# Substitutions in a minibinder against an NADPH-dependent FMN reductase-like protein

Target sequence: MSILFINSSPNHNGNTAKLARVLLAGHDYQTLDLADYKLYAYGQNFADDQLDDVMTEVAKADTIVIGSPVYWHNLNGLLRNFLDRQYGRVAPEFAGKRLFFLFQGQAPTPEILAAGEYTMSRFAGYYDMDYMGMAYNASQAKKLAKEV

Starting binder sequence: SLRMSFKEHLALFRKHVREDLTKEQIAAAIERHAKAVAEAKAKGKTKKAKRLQAILDLIIEVYNE

The target was an NADPH-dependent FMN reductase-like domain-containing protein from Bacillota, of which the sequence shown may be a single domain. The site consisted mainly of two target segments. The first, Tyr87 to Gly96, offered nonpolar surface at Val90, Pro92 and Ala95 beside the charged Arg89 and Glu93. The second, Glu117 to Met132, ran from a helix ending in Tyr126 and Tyr127 into an acidic loop containing Asp128 and Asp130. The binder was a 65-residue protein with three helices.

All structures and binding effects described here were predicted by computation, and none was measured. Each variant was made from and compared with the reference, meaning the best design up to that point.

## Helices 1 and 3 along the target's Tyr87–Gly96 segment

F13I/K48L scored far above the starting design. Binder Phe13 in helix 1 had rested against target Val90, Tyr126 and Tyr127, whereas the smaller Ile13 only grazed Val90 and Tyr126. In helix 3, binder Lys48 had scarcely reached target Ala95, but Leu48 packed against both Ala95 and Gly96. Elsewhere, binder Leu21 met target Gly88, and some contacts near the binder's N terminus were lost. Leucine plausibly suited this uncharged patch better than lysine, although neither substitution was tested alone. The variant became the reference.

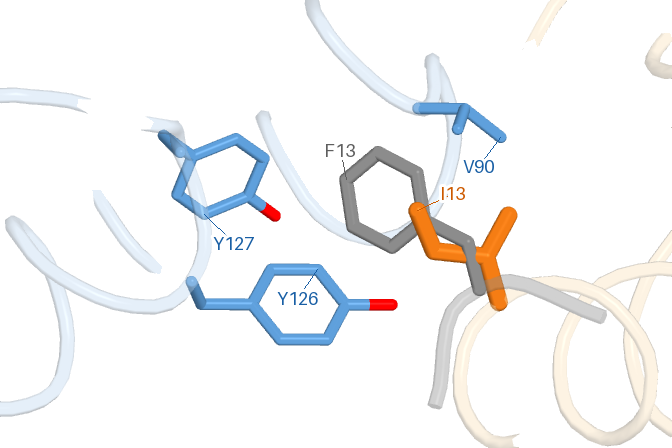
F13I beside target Val90, Tyr126 and Tyr127, with the old side chain gray, the new one orange and target residues blue. Here and below, any dashes link polar atoms that lie close in one sampled model; the text follows the consensus of the predictions, so the two can differ.

H16I was a poorer predicted binder and was not retained. Binder His16, in helix 1, had hydrogen-bonded to both the backbone and the side chain of target Tyr87. Isoleucine preserved packing against that tyrosine but could form neither bond. The polar loss probably outweighed a closer contact between binder Ile13 and target Val90.

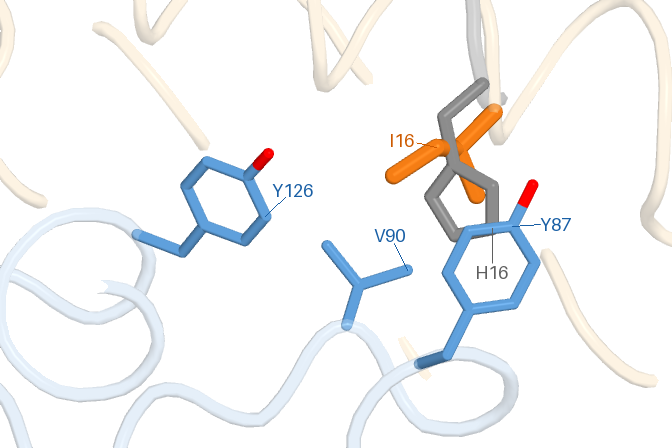
H16I with target Tyr87, Val90 and Tyr126.

E39I/L52V was predicted to be tolerated, ranking about level with the reference, which was kept. Binder position 39 in helix 2 had no persistent target contact as either glutamate or isoleucine. In helix 3, Leu52 had brushed target Pro92 and Ala95, and Val52 brushed only Ala95. A salt bridge appeared between binder Lys43 and target Asp62, while binder Asp20 lost its packing against target Tyr87. Little net change was consistent with the peripheral location of both substitutions.

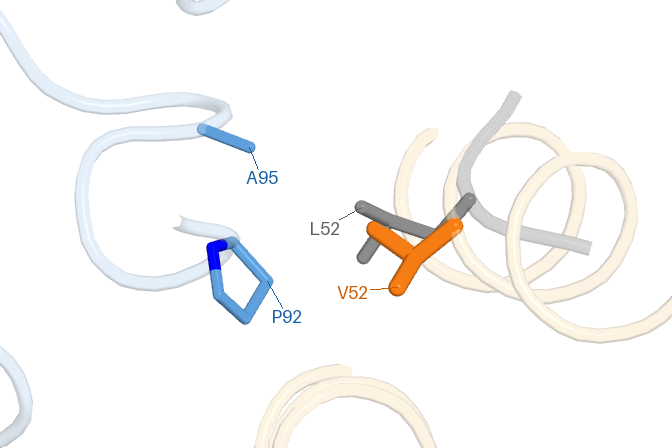
L52V with target Pro92 and Ala95.

## Around target Pro92 and Tyr126

Predicted affinity decreased with A11K/H33N, and the pair was set aside. Binder position 11 in helix 1 made no lasting target contact before or after. In helix 2, Asn33 reproduced both interactions of His33, a hydrogen bond to the backbone of target Val90 and packing against Pro92, and binder Ile59 also reached target Val90. The contacts did not explain the decrease.

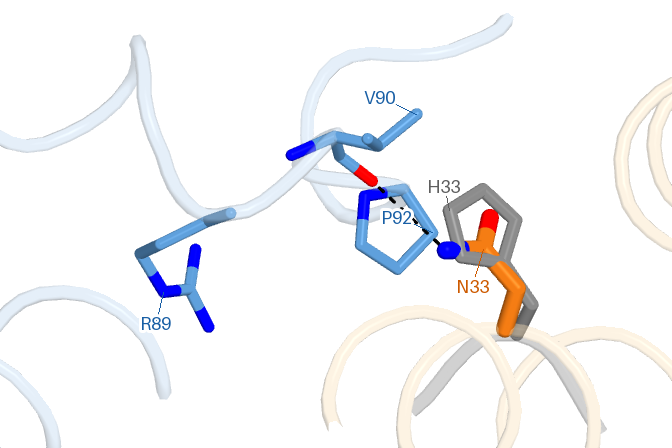
H33N with target Arg89, Val90 and Pro92.

H9F was predicted to be severely damaging. Binder His9, in helix 1, had lain against target Tyr126 and hydrogen-bonded to its backbone. Phenylalanine spread across target Tyr126, Tyr127 and Asp128 but lost the bond. Backbone carbonyls near the end of a helix often lack partners within it, so this site probably favored a hydrogen-bond donor over added nonpolar surface.

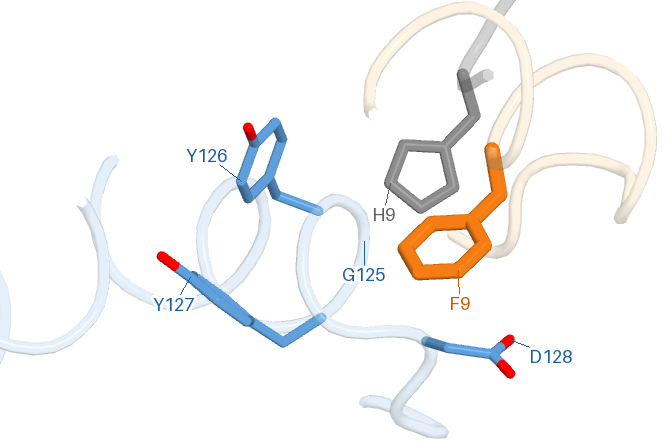
H9F with target Gly125, Tyr126, Tyr127 and Asp128.

H9K, at the same position, left predicted affinity essentially unchanged. Binder Lys9 kept the packing and backbone hydrogen bond with target Tyr126 and added a salt bridge to Asp128. Elsewhere, binder Met4 gained packing, while Asp20, Leu21 and Ala29 lost it. The contrast with phenylalanine supported the inferred need for a donor, but the added charge pair brought no net benefit, and His9 was kept.

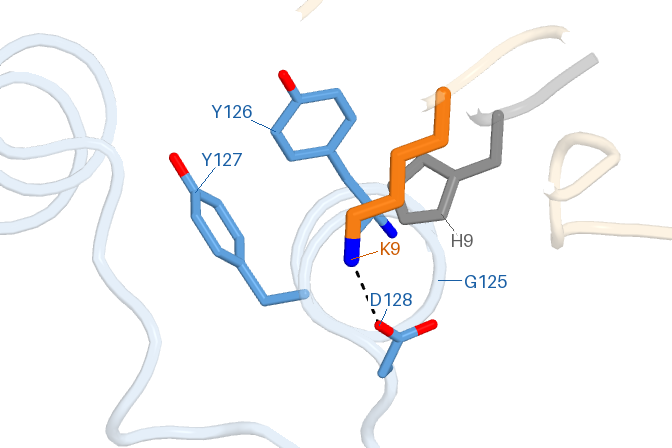
H9K with target Gly125, Tyr126, Tyr127 and Asp128.

A36G/L48F ranked far worse than the reference. Binder Ala36 in helix 2 had contacted target Pro92, and binder Leu48 had covered target Ala95 and Gly96. The variant could not be placed reliably on the target, so its contacts were unknown. Glycine removes a packing methyl group and tends to destabilize helices, while phenylalanine may have been too bulky at position 48. Either could have contributed.

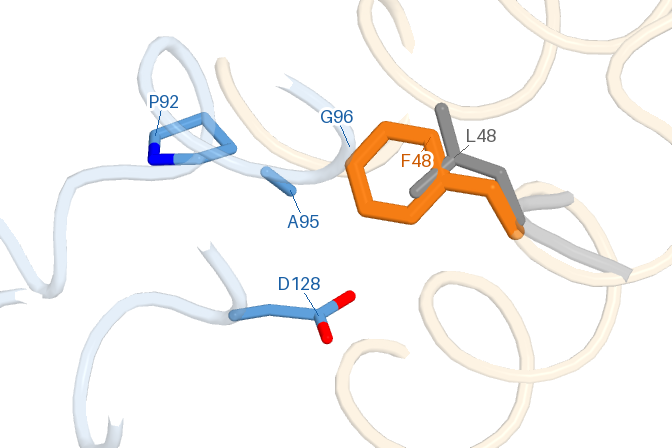
L48F with target Pro92, Ala95, Gly96 and Asp128, the variant being superimposed on the earlier design's pose.

H33F was predicted to be advantageous. Binder His33 had contacted target Pro92 and hydrogen-bonded to the Val90 backbone, whereas Phe33 gave up the bond and packed against both residues. Binder Ala29 lost its own contact with target Val90. A hydrophobic ring appeared to suit the valine and proline surface well enough to offset these losses. The reference now carried F13I/H33F/K48L.

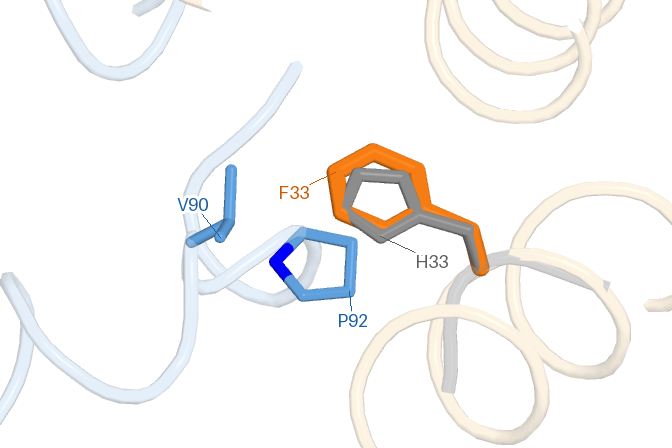
H33F with target Val90 and Pro92.

F33Y scored about the same as this reference. Binder Tyr33 maintained ring packing against target Val90 and Pro92 and restored a hydrogen bond to the Val90 backbone. The bond may only have repaid the cost of removing water from the hydroxyl group. Phe33 stayed in the reference.

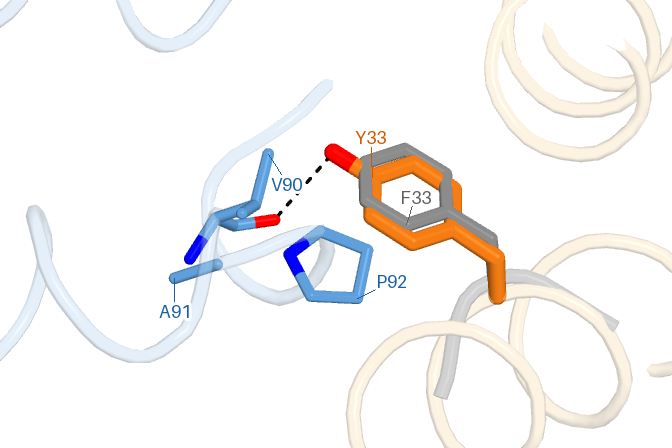
F33Y with target Val90, Ala91 and Pro92.

With V17I/A36Q, predicted affinity decreased. Binder position 17 in helix 1 touched target Val90 only lightly as either valine or isoleucine. Binder Gln36 retained alanine's contact with target Pro92 and extended to Glu93, and binder Leu12 and Ala29 also gained packing. These additions did not account for the result, although a long polar side chain may have fitted less comfortably against the proline.

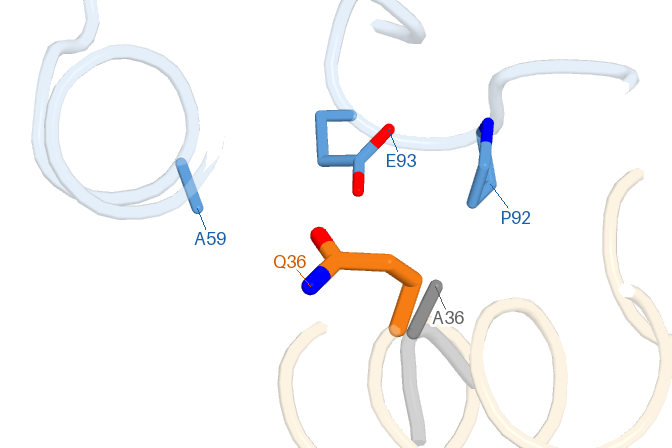
A36Q with target Ala59, Pro92 and Glu93.

## Charged and polar borders of the site

H9E/R32K scored far below the reference. Binder His9 had bonded to the backbone of target Tyr126. Binder Arg32, in helix 2, had packed against target Arg89 and Pro92 and bonded to the Arg89 backbone despite their like charges. No dependable binding arrangement emerged for the variant. A charged glutamate side chain cannot donate a hydrogen bond and would lie near target Asp128, making it a plausible cause, but its effect was not separated from that of Lys32.

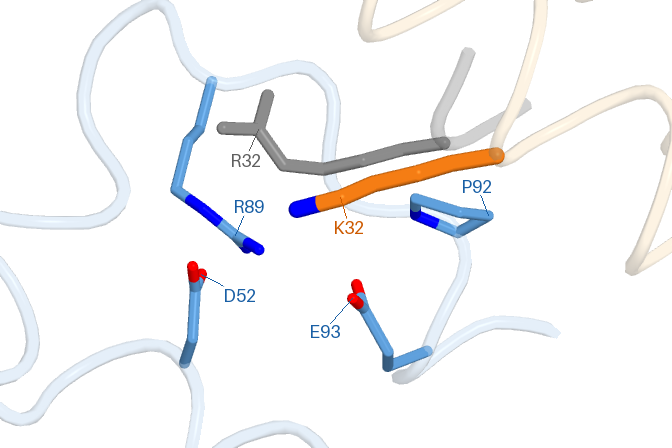
R32K with target Asp52, Arg89, Pro92 and Glu93.

Q25Y/R51N was a much poorer predicted binder. In helix 2, the hydrogen bond from binder Gln25 to target Tyr42 gave way to packing alone. In helix 3, binder Arg51 had formed a salt bridge with target Asp128, whereas the shorter, neutral asparagine had no stable target contact. Each substitution thus removed a polar interaction, and either loss or both may have driven the decline.

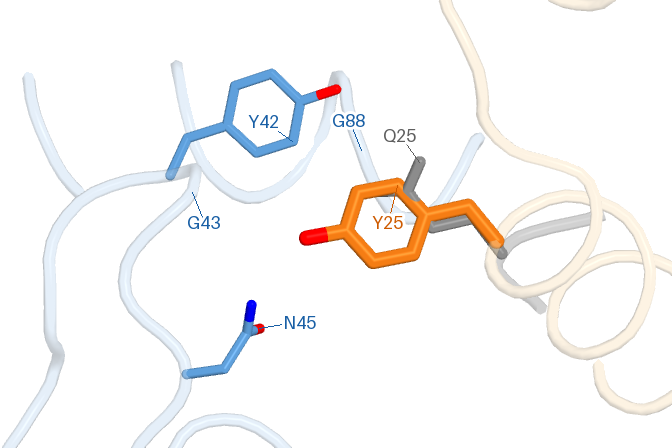
Q25Y with target Tyr42, Gly43, Asn45 and Gly88.

H9K/D20E ranked worse than the reference. The binder shifted on the target, and Lys9 exchanged histidine's contacts with target Tyr126 for salt bridges to Asp128 and Asp130, a bond to the Met129 backbone, and packing against Gly125 and Asp128. Binder Glu20, in helix 1, kept aspartate's hydrogen bond and packing with target Tyr87. Binder Leu2 gained contacts, but binder His16 lost its bond to the target Tyr87 backbone, and binder Lys45 and Leu48 each lost a contact. Because H9K alone had been tolerated in an earlier reference, the longer Glu20 or the combination may have been responsible.

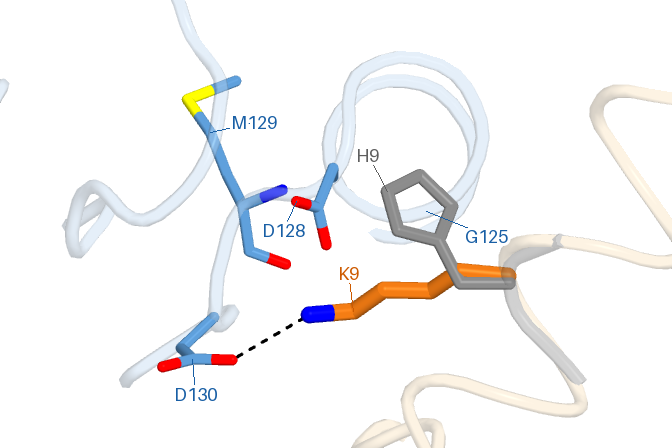
H9K with target Gly125, Asp128, Met129 and Asp130, the old binder being superimposed on the new pose.

## Target Tyr87 and the Arg89–Ala95 surface

Predicted affinity decreased sharply with L12V/H16F. In helix 1, binder Leu12 had skimmed target Tyr126, and valine no longer reached the target consistently. Binder His16 had hydrogen-bonded to target Tyr126 and the Tyr87 backbone in this reference. Phe16 lay across target Tyr87, Gly88 and Val90 without either bond. Together with H16I, this suggested that packing could not replace the polar contacts of histidine, although Val12 may have shared in the effect.

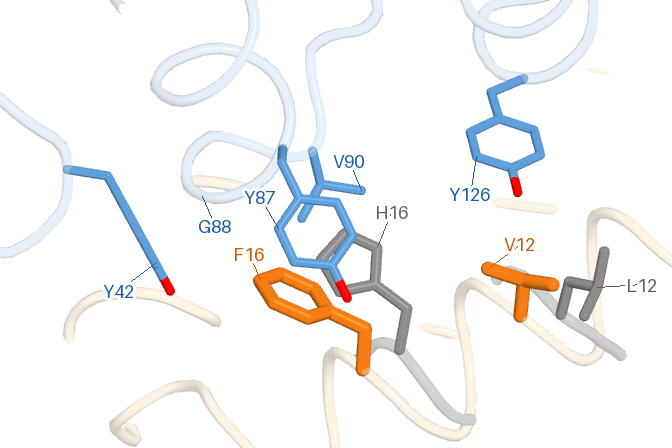
L12V/H16F with target Tyr42, Tyr87, Gly88, Val90 and Tyr126.

L52K was predicted to be damaging. Like leucine, binder Lys52 made only glancing contact with target Pro92 and Ala95. Nearby, binder Lys45 lost its salt bridge to target Asp62, and binder Leu48 lost contact with target Gly96, although helices 1 and 2 gained some packing. A charge beside this nonpolar patch may have disturbed the seating of helix 3.

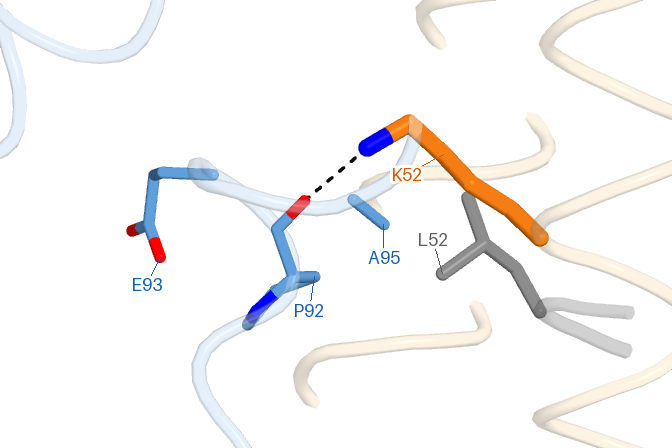
L52K with target Pro92, Glu93 and Ala95.

F33M/L52A ranked far worse than the reference. Binder Phe33 had covered target Val90 and Pro92, with binder Leu52 at the edge of the same proline. The modelled complex was too uncertain for new contacts to be assigned. Replacing the ring with a flexible chain while shortening the leucine may have removed too much hydrophobic support around target Pro92.

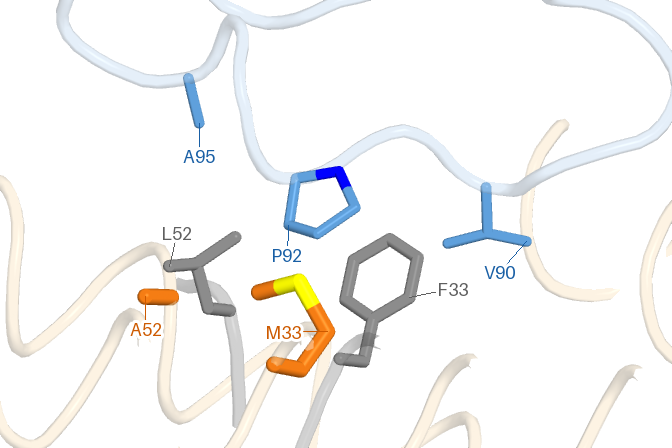
F33M/L52A with target Val90, Pro92 and Ala95.

D20I caused a large decrease in predicted affinity. Binder Asp20 had both touched and hydrogen-bonded to target Tyr87, and isoleucine retained only the packing. A new salt bridge between binder Arg3 and target Asp130 did not compensate. This position appeared to prefer a small polar group able to accept a bond from the tyrosine hydroxyl.

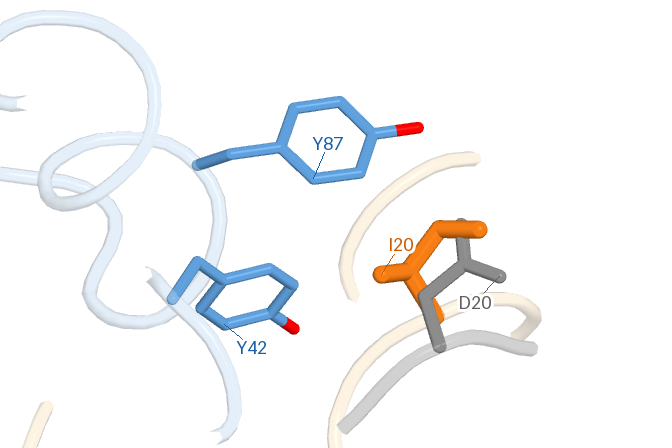
D20I with target Tyr42 and Tyr87.

R32E/F33H was a better predicted binder and became the reference. Binder Arg32 had placed a positive charge beside target Arg89, whereas Glu32 formed a salt bridge with it and still contacted target Pro92, despite lying near the like-charged Glu93. Binder His33 packed against target Val90 and Pro92 and regained the Val90 backbone bond. The binder also shifted, bringing its Leu2 onto target Glu117, Ser121 and Tyr131, while its His9 left target Tyr126 and its Lys45 left target Asp62. Since F33H restored the original residue, this variant differed from the earlier, lower-ranked F13I/K48L reference only by R32E, pointing to the charge reversal as the likely benefit.

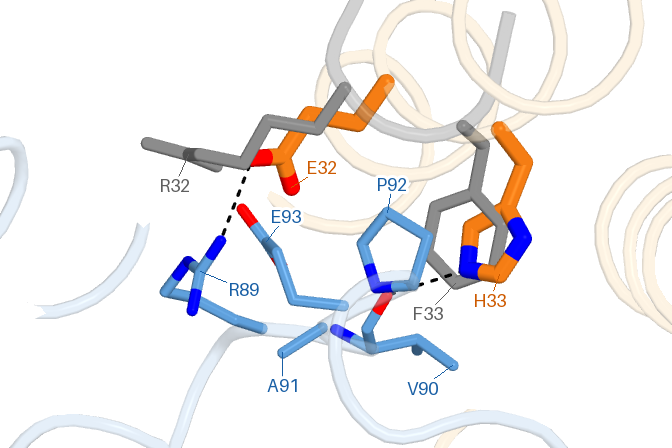
R32E/F33H with target Arg89, Val90, Ala91, Pro92 and Glu93.

## The interface as a whole

The best design carried F13I/R32E/K48L. It ranked far better than the starting design, and its interface was predicted with confidence.

Final binder sequence: SLRMSFKEHLALIRKHVREDLTKEQIAAAIEEHAKAVAEAKAKGKTKLAKRLQAILDLIIEVYNE

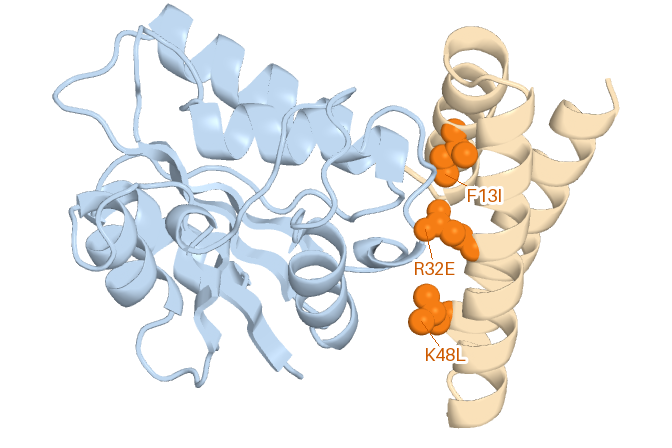
The whole final complex, with the target pale blue, the binder pale orange and side chains that differ from the start shown as orange spheres.

The predictions favored a binder that covered the target's Val90, Pro92 and Ala95 surface and flanked it with well-matched polar groups. Binder position 33 did best with a ring: phenylalanine or tyrosine alongside Arg32, or histidine alongside Glu32, the only pairing tested with that glutamate. Alanine at 36, leucine at 48 and leucine or valine at 52 completed the nonpolar contact, and isoleucine at 13 accompanied Leu48, though this evidence came mostly from paired substitutions.

Among polar positions, the predictions favored a donor at binder position 9 for the target backbone, where His9 finally bonded to target Gly125 and Met129. They also favored binder His16 and Asp20 beside target Tyr87, although both showed only packing in the final pose. An acid at binder position 32 complemented target Arg89, and binder Gln25 and Arg51 were best left facing target Tyr42 and Asp128, respectively.

The predictions argued against hydrophobic replacements at binder positions 9, 16 and 20, even where packing increased, and against lysine at 52. Less directly, they disfavored an acid at 9, glycine or glutamine at 36, phenylalanine at 48, and trimming positions 33 and 52 together.